A binder at this site on a TlpA family protein disulfide reductase faces mixed chemistry: an exposed tryptophan and aliphatic side chains lie among aspartates, serines and an arginine. Covering the greasy groups risks cutting their polar neighbors off from water.

Target sequence: MVGIDGKLATVRAEPGQVVFSNFWGTWCDSCEKEINLILGLYRDYFPLSVKFVSVAVDSIEDVVVFNKKKMITYPVYVSDISAIRFLLKYGDSSGVLPFTLVAHGRFRRAFVGELKDKAIREFIDKELCLVRKDVGL

Starting minibinder, 87 residues: QRPKYLTEEKLNALRKIYIRFGKENPKAREYIMQSFLQLVAEFFPEEEERNEGSRFTYEDVLEKGAELLKKKGLPEEFLEEMKRILQ

Structure prediction before any mutation:
Amino acid sequence: MVGIDGKLATVRAEPGQVVFSNFWGTWCDSCEKEINLILGLYRDYFPLSVKFVSVAVDSIEDVVVFNKKKMITYPVYVSDISAIRFLLKYGDSSGVLPFTLVAHGRFRRAFVGELKDKAIREFIDKELCLVRKDVGL
Amino acid sequence: QRPKYLTEEKLNALRKIYIRFGKENPKAREYIMQSFLQLVAEFFPEEEERNEGSRFTYEDVLEKGAELLKKKGLPEEFLEEMKRILQ
Repeated sequence: MVGIDGKLATVRAEPGQVVFSNFWGTWCDSCEKEINLILGLYRDYFPLSVKFVSVAVDSIEDVVVFNKKKMITYPVYVSDISAIRFLLKYGDSSGVLPFTLVAHGRFRRAFVGELKDKAIREFIDKELCLVRKDVGL
Repeated sequence: QRPKYLTEEKLNALRKIYIRFGKENPKAREYIMQSFLQLVAEFFPEEEERNEGSRFTYEDVLEKGAELLKKKGLPEEFLEEMKRILQ
């Protein structure tokens, strides 16, 4: 279980579950611009069993204040160093934020930079379709 | 005699320093935080790379702090606090 202290190594997913992980910071203007897009994704895909993991590269104090101001409804965690290393390994070694990782099983697809609503939705829909075929839903 | 790599504890302490000075310099905040991410990438590599003998000293980390200080006009306290963490 990844708590507000940002320990991502304990995030668990159900077999075949699509996990949407987003890395950001309150200091990141591009990250702020996409919050409403992510809120919409959460509204639409959380009921379809997509797991949302939001990871802030920031202080817990600043994240708490920012989340209240922006009315963020999905779970948010503050990164530790191992979560930052994970970001750098699977995203962009320069550490560009925002960064989004969509994963299920051993499959992983990274999206570096600000998400585009239609593109990310089409991708999630496709991956949900594949997972549904695998488990007979 | 210095460690070849930053410990997680030292990196977390450096993160707090970068966050604080970023808040005190809002026009440069994103650049300052991006510099921290690059510091992690450079000085906290994967365990396999560490075992293969990648090398740096704390002076290399302080050079990154000094470059940032000069480029963004951070106060000398920024580098002084980095030095205290790395001793």

Every structure here, like every gain, loss or tie, is computed rather than measured. Edits are always made to the binder, starting from the best version so far, the working design.

## Variant 1

What follows from leucine 11 to serine, arginine 29 to isoleucine, glutamate 46 to serine and glutamate 47 to phenylalanine?

Prediction: The variant ranks far lower, with no reliable placement. Removing two salt bridges, binder Arg29 to target Asp62 and binder Glu46 to target Arg85, may contribute.

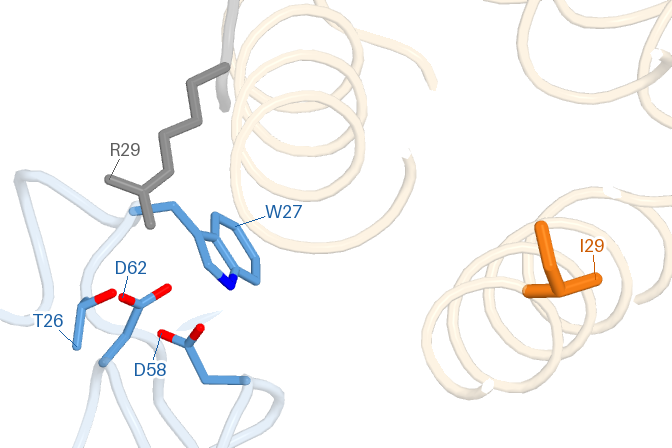
Arginine 29 to isoleucine, overlaid on the earlier pose near target Trp27 and Asp62 (old side chain gray, new orange, target blue). Each close-up shows one of several predicted models, with close polar atoms joined by dashes; a bond that most other predictions lack is treated as absent in the text.

## Variant 2

How do arginine 15 to leucine, methionine 33 to valine, leucine 37 to valine and phenylalanine 44 to tryptophan fare?

Prediction: Computed affinity falls. Binder position 15 loses its hydrogen bonds to target Ser79, the shorter Val37 misses target Trp27 and Leu97, and Trp44 leaves target Ile81. Binder Val33 still meets target Trp27.

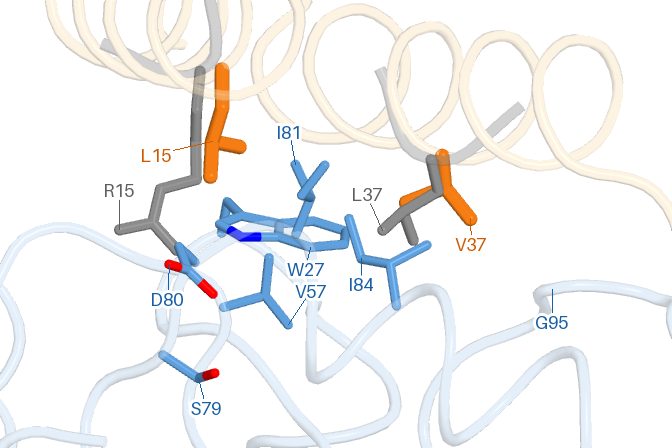
Leucine 37 to valine and arginine 15 to leucine, with target Trp27, Ser79 and Ile84.

## Variant 3

What about leucine 11 to alanine, glutamine 34 to threonine, alanine 41 to glutamate and glutamate 46 to tryptophan?

Prediction: The rank is essentially unchanged, and the working design stays. A hydrogen bond to target Gly95 and the salt bridge to target Arg85 disappear. New packing may compensate: binder Glu41 against target Leu88 and Ser93, and Trp46 against target Arg85 and Lys89.

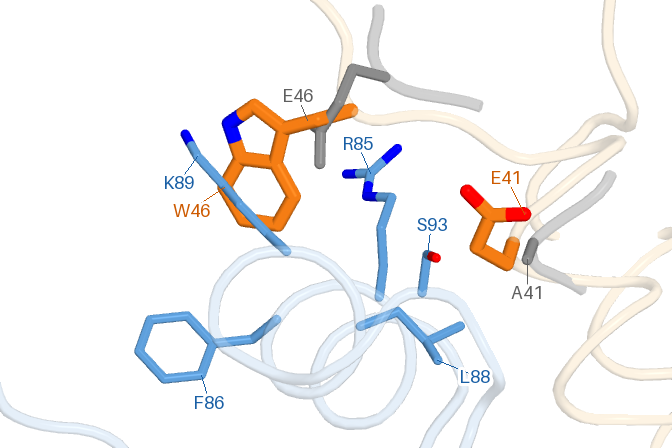
Glutamate 46 to tryptophan and alanine 41 to glutamate, with target Arg85, Leu88 and Ser93.

## Variant 4

What comes of leucine 11 to asparagine, glutamate 30 to lysine, glutamine 38 to alanine and valine 40 to arginine?

Prediction: This is a much poorer predicted binder, of uncertain orientation. Binder Leu11 and Val40 had covered target Ile81, Ile84 and Leu88, a hydrophobic patch that probably suits polar replacements badly.

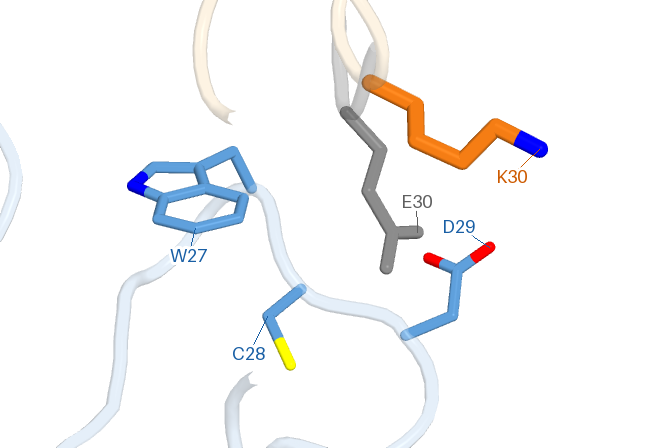
Glutamate 30 to lysine, overlaid on the earlier pose near target Trp27 and Asp29.

## Variant 5

Where do leucine 11 to threonine, arginine 29 to tyrosine, glutamate 30 to valine and phenylalanine 36 to tyrosine lead?

Prediction: Modelled affinity falls sharply, and no dependable complex emerges. Tyrosine cannot reproduce binder Arg29's salt bridge to target Asp62, one possible cause among four edits.

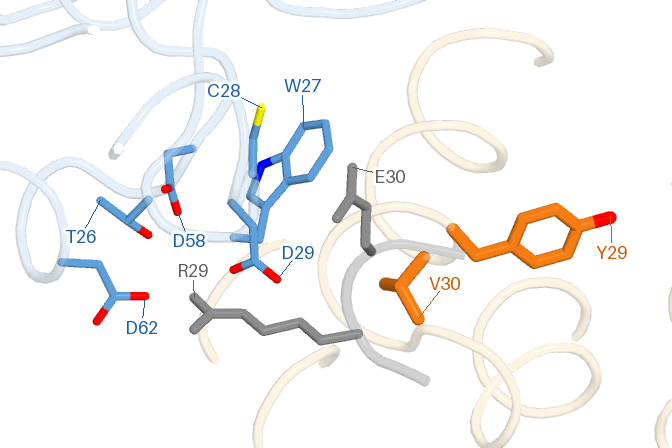
Arginine 29 to tyrosine and glutamate 30 to valine, overlaid near target Trp27, Asp29 and Asp62.

## Variant 6

What happens with arginine 15 to glutamine, arginine 29 to isoleucine, phenylalanine 36 to histidine and glutamate 46 to leucine?

Prediction: The set is computed to be highly unfavorable, leaving the geometry unresolved. As in variant 1, charged partners of target Asp62 and Arg85 are removed, which may matter.

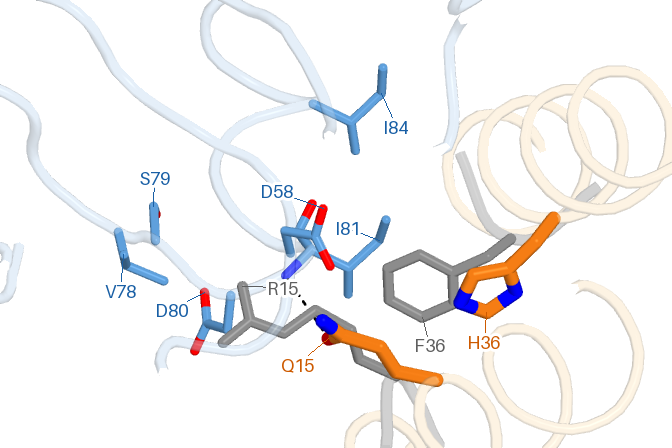
Arginine 15 to glutamine and phenylalanine 36 to histidine, with target Ser79, Ile81 and Ile84.

## Variant 7

Do lysine 23 to arginine and leucine 37 to phenylalanine help?

Prediction: The pair is predicted to weaken binding. Binder Arg23 keeps the salt bridge to target Asp62, and Phe37 adds target Val57, Ile84 and Leu87. Packing against target Asp62 and a hydrogen bond to target Ser79 are lost, but the contacts do not clearly explain the decline.

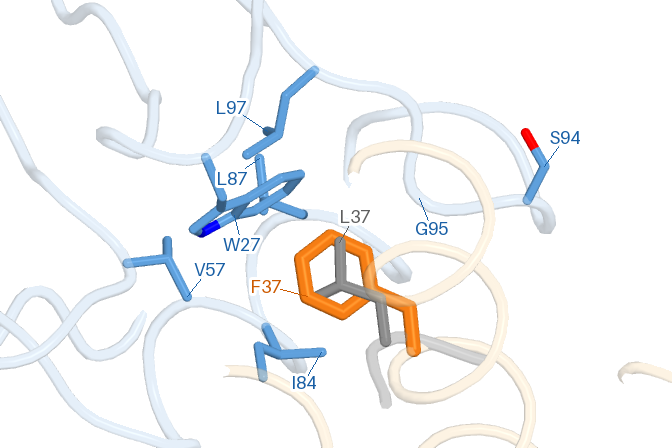
Leucine 37 to phenylalanine, with target Trp27, Val57 and Ile84.

## Variant 8

What follows from arginine 15 to phenylalanine, isoleucine 19 to leucine, glutamine 38 to arginine and valine 40 to alanine?

Prediction: The variant ranks higher and becomes the working design. On the binder's first helix, Phe15 trades hydrogen bonds to target Ser79 for packing across target Val57, Asp58, Asp80 and Ile81. Burying a ring there may help, though no edit is isolated. Binder positions 19 and 38 keep their contacts, while Ala40 retains target Ile84 but loses Leu88.

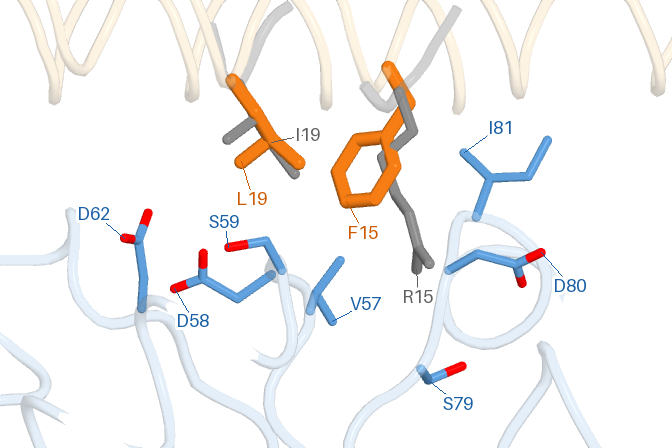
Arginine 15 to phenylalanine and isoleucine 19 to leucine, with target Val57, Asp58 and Ile81.

## Variant 9

How do leucine 37 to phenylalanine and proline 45 to lysine fare?

Prediction: Computed affinity rises, and both edits carry forward. On the binder's second helix, Phe37 adds target Val57 to the hydrophobic contacts with Trp27, Ile84 and Leu97. Binder Lys45 only grazes target Leu88, but nearby Glu47 gains a salt bridge to target Arg85. Given variant 7, the ring's value may depend on its surroundings.

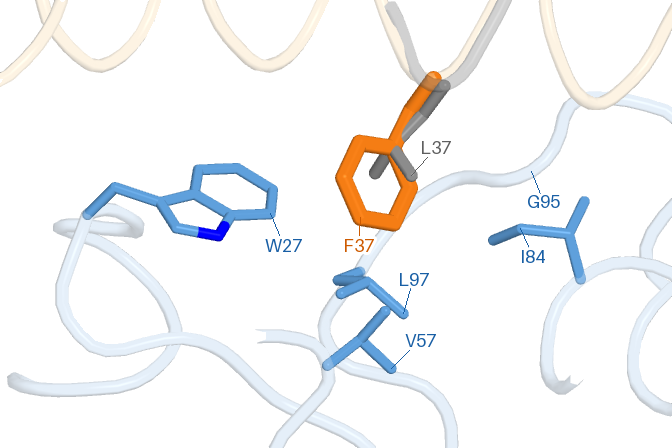
Leucine 37 to phenylalanine, with target Trp27, Val57 and Leu97.

## Variant 10

What about leucine 11 to phenylalanine, glutamate 30 to lysine, glutamine 34 to phenylalanine and alanine 41 to leucine?

Prediction: They are predicted to weaken binding greatly, and the binder cannot be placed reliably. Despite their like charges, binder Glu30 had hydrogen-bonded to the backbone of target Asp29. Losing that bond, or crowding from three larger side chains, could be responsible.

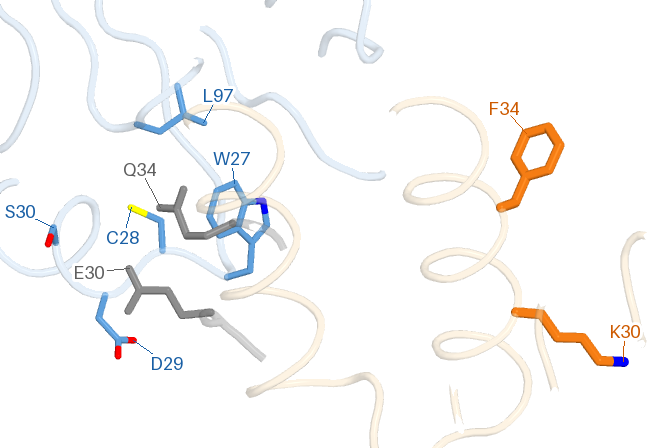
Glutamate 30 to lysine and glutamine 34 to phenylalanine, overlaid near target Trp27 and Asp29.

## Variant 11

What comes of phenylalanine 15 to methionine, alanine 40 to asparagine, phenylalanine 44 to asparagine and glutamate 47 to phenylalanine?

Prediction: A far poorer predicted binder results, without a settled pose. Removing two rings from target Ile81, along with binder Glu47's salt bridge to target Arg85, plausibly undermines the interface.

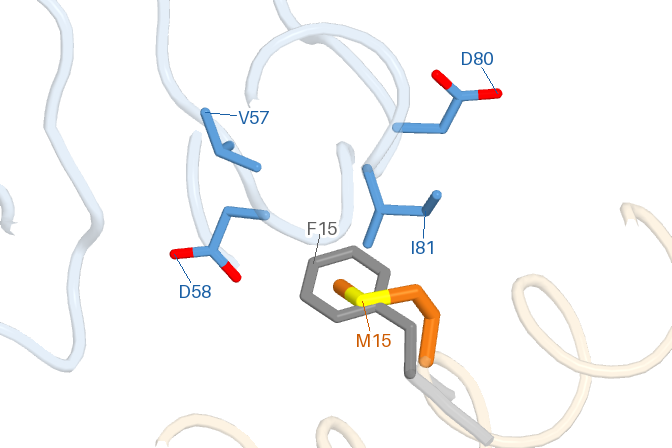
Phenylalanine 15 to methionine, overlaid near target Val57 and Ile81.

## Variant 12

Where do asparagine 12 to valine, phenylalanine 15 to tyrosine, glutamine 34 to tryptophan and phenylalanine 44 to tryptophan lead?

Prediction: The variant ranks much lower, and its placement is doubtful. Binder Asn12, Phe15 and Phe44 had all pressed against target Ile81, so shape there may matter more than aromatic character alone.

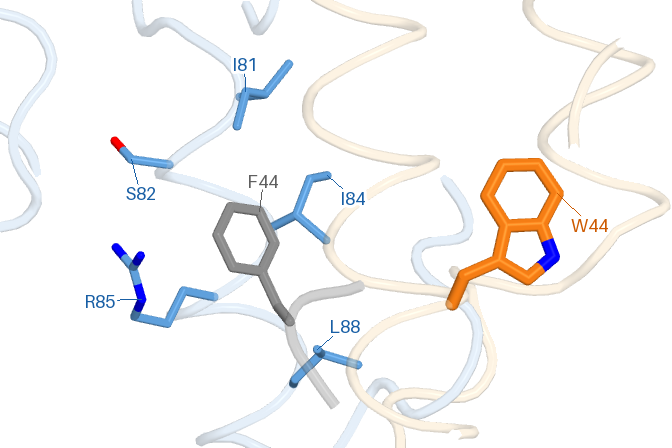
Phenylalanine 44 to tryptophan, overlaid near target Ile81, Ile84 and Arg85.

## Variant 13

What happens with leucine 19 to serine, methionine 33 to leucine, glutamine 34 to phenylalanine and alanine 41 to arginine?

Prediction: Expected affinity falls steeply. Binder Ser19 loses the packing against target Asp58, while Leu33 keeps target Trp27 and Phe34 only brushes target Leu97. Binder Arg41 exchanges target Ser94 for Leu88 and Ser93, even gaining a hydrogen bond. These shifts hardly explain so large a drop.

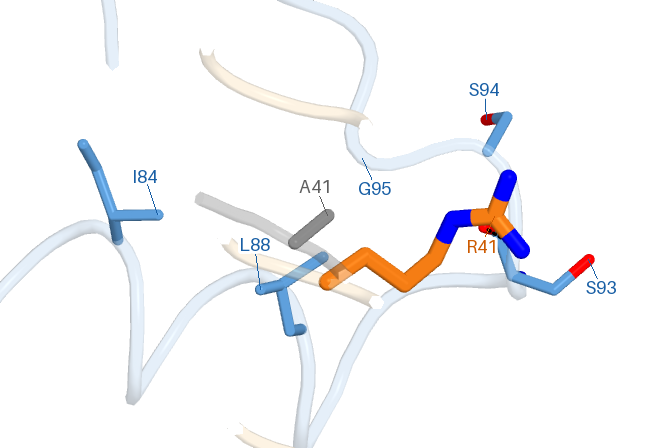
Alanine 41 to arginine, with target Leu88, Ser93 and Ser94.

## Variant 14

How do asparagine 12 to proline, phenylalanine 15 to asparagine, glutamine 34 to histidine and phenylalanine 36 to histidine fare?

Prediction: The combination is computed to be very unfavorable, with no trustworthy arrangement. Proline may distort the binder's first helix, and polar groups replace two phenylalanines that covered target Ile81.

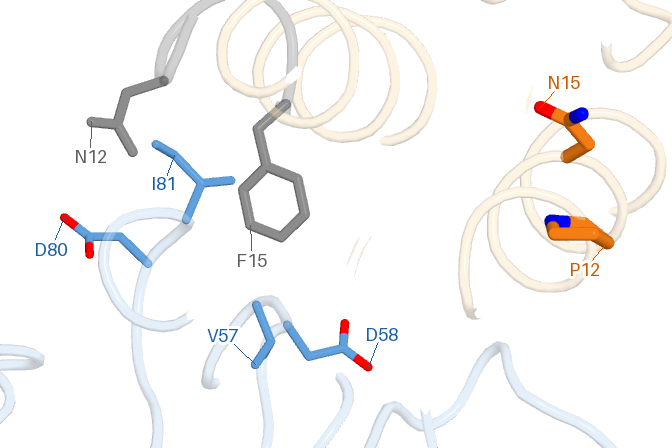
Phenylalanine 15 to asparagine and asparagine 12 to proline, overlaid near target Asp80 and Ile81.

## Variant 15

What about proline 3 to histidine, lysine 23 to arginine, asparagine 51 to aspartate and arginine 84 to glutamate?

Prediction: This is a better predicted binder, and all four edits are kept. Only binder Arg23 steadily touches the target, preserving lysine's packing and salt bridge with Asp62. Elsewhere, binder Lys45 gains packing and a backbone hydrogen bond with target Ser93, so the benefit may be indirect.

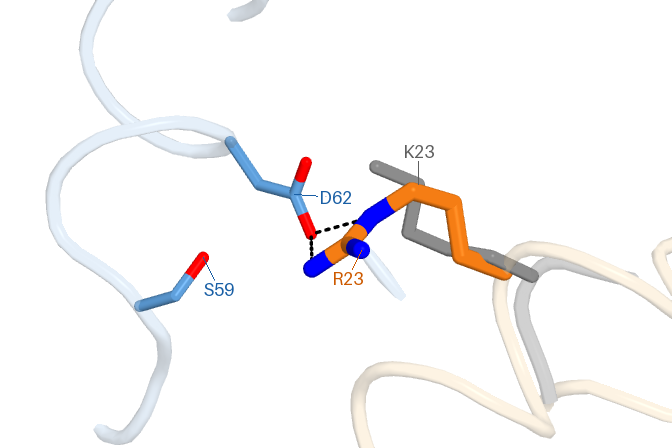
Lysine 23 to arginine, with target Ser59 and Asp62.

## Variant 16

Do lysine 4 to glutamate and tyrosine 18 to phenylalanine help?

Prediction: Computed affinity stays about level, and neither edit is kept. Neither position makes lasting contact with the target before or after, which fits a neutral result.

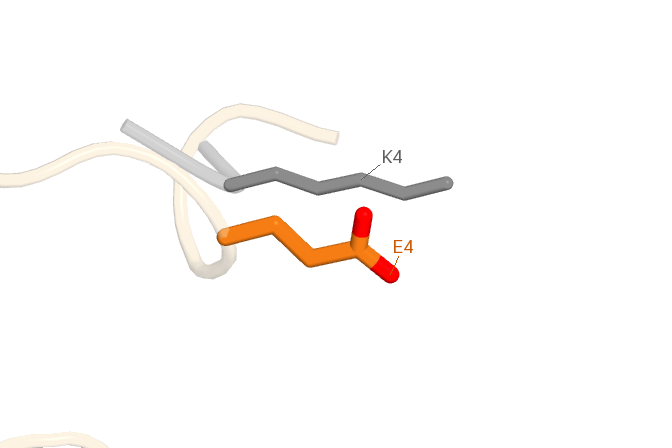
Lysine 4 to glutamate, with no target residue near enough to draw.

## Variant 17

What follows from alanine 40 to isoleucine and phenylalanine 44 to valine?

Prediction: The pair ranks far lower. Binder Val44 touches target Arg85 and Leu88 but gives up Ile81, Ser82 and Ile84, and binder Ile40 merely skims those isoleucines. Binder Leu11 and Asn12 also lose target Ile81, suggesting that the whole cluster loosens.

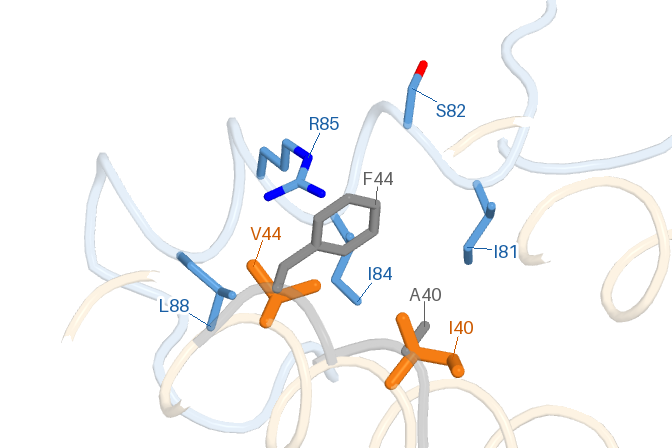
Phenylalanine 44 to valine and alanine 40 to isoleucine, with target Ile81, Ile84 and Arg85.

## What the target wants

The best design combines variants 8, 9 and 15. It ranks far above the start, with a confidently predicted interface.

Final sequence: QRHKYLTEEKLNALFKIYLRFGRENPKAREYIMQSFFRLAAEFFKEEEERDEGSRFTYEDVLEKGAELLKKKGLPEEFLEEMKEILQ

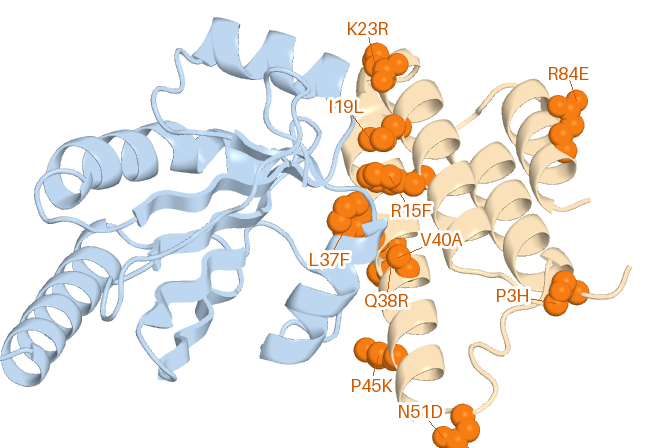
The final complex, target pale blue and binder pale orange, with side chains changed from the start as orange spheres.

The predictions favor a mostly hydrophobic collar around target Ile81, formed by binder Leu11, Phe15, Phe36, Phe37, Phe44 and the small Ala40, with Asn12 adding hydrogen bonds. Binder Met33 and Phe37 supply nonpolar cover for target Trp27.

Around this core they favor complementary polar groups: binder Arg23 and Arg29 for target Asp62, binder Glu8 and Glu47 for target Arg85, and binder Lys45 for the backbone of target Ser93.

They disfavor variants that replace binder Arg29, Glu30 or Phe44, exchange Phe15 once it is present, or put polar side chains at binder positions 11, 36 or 40. Because edits always come in groups, each of these positional preferences remains an inference.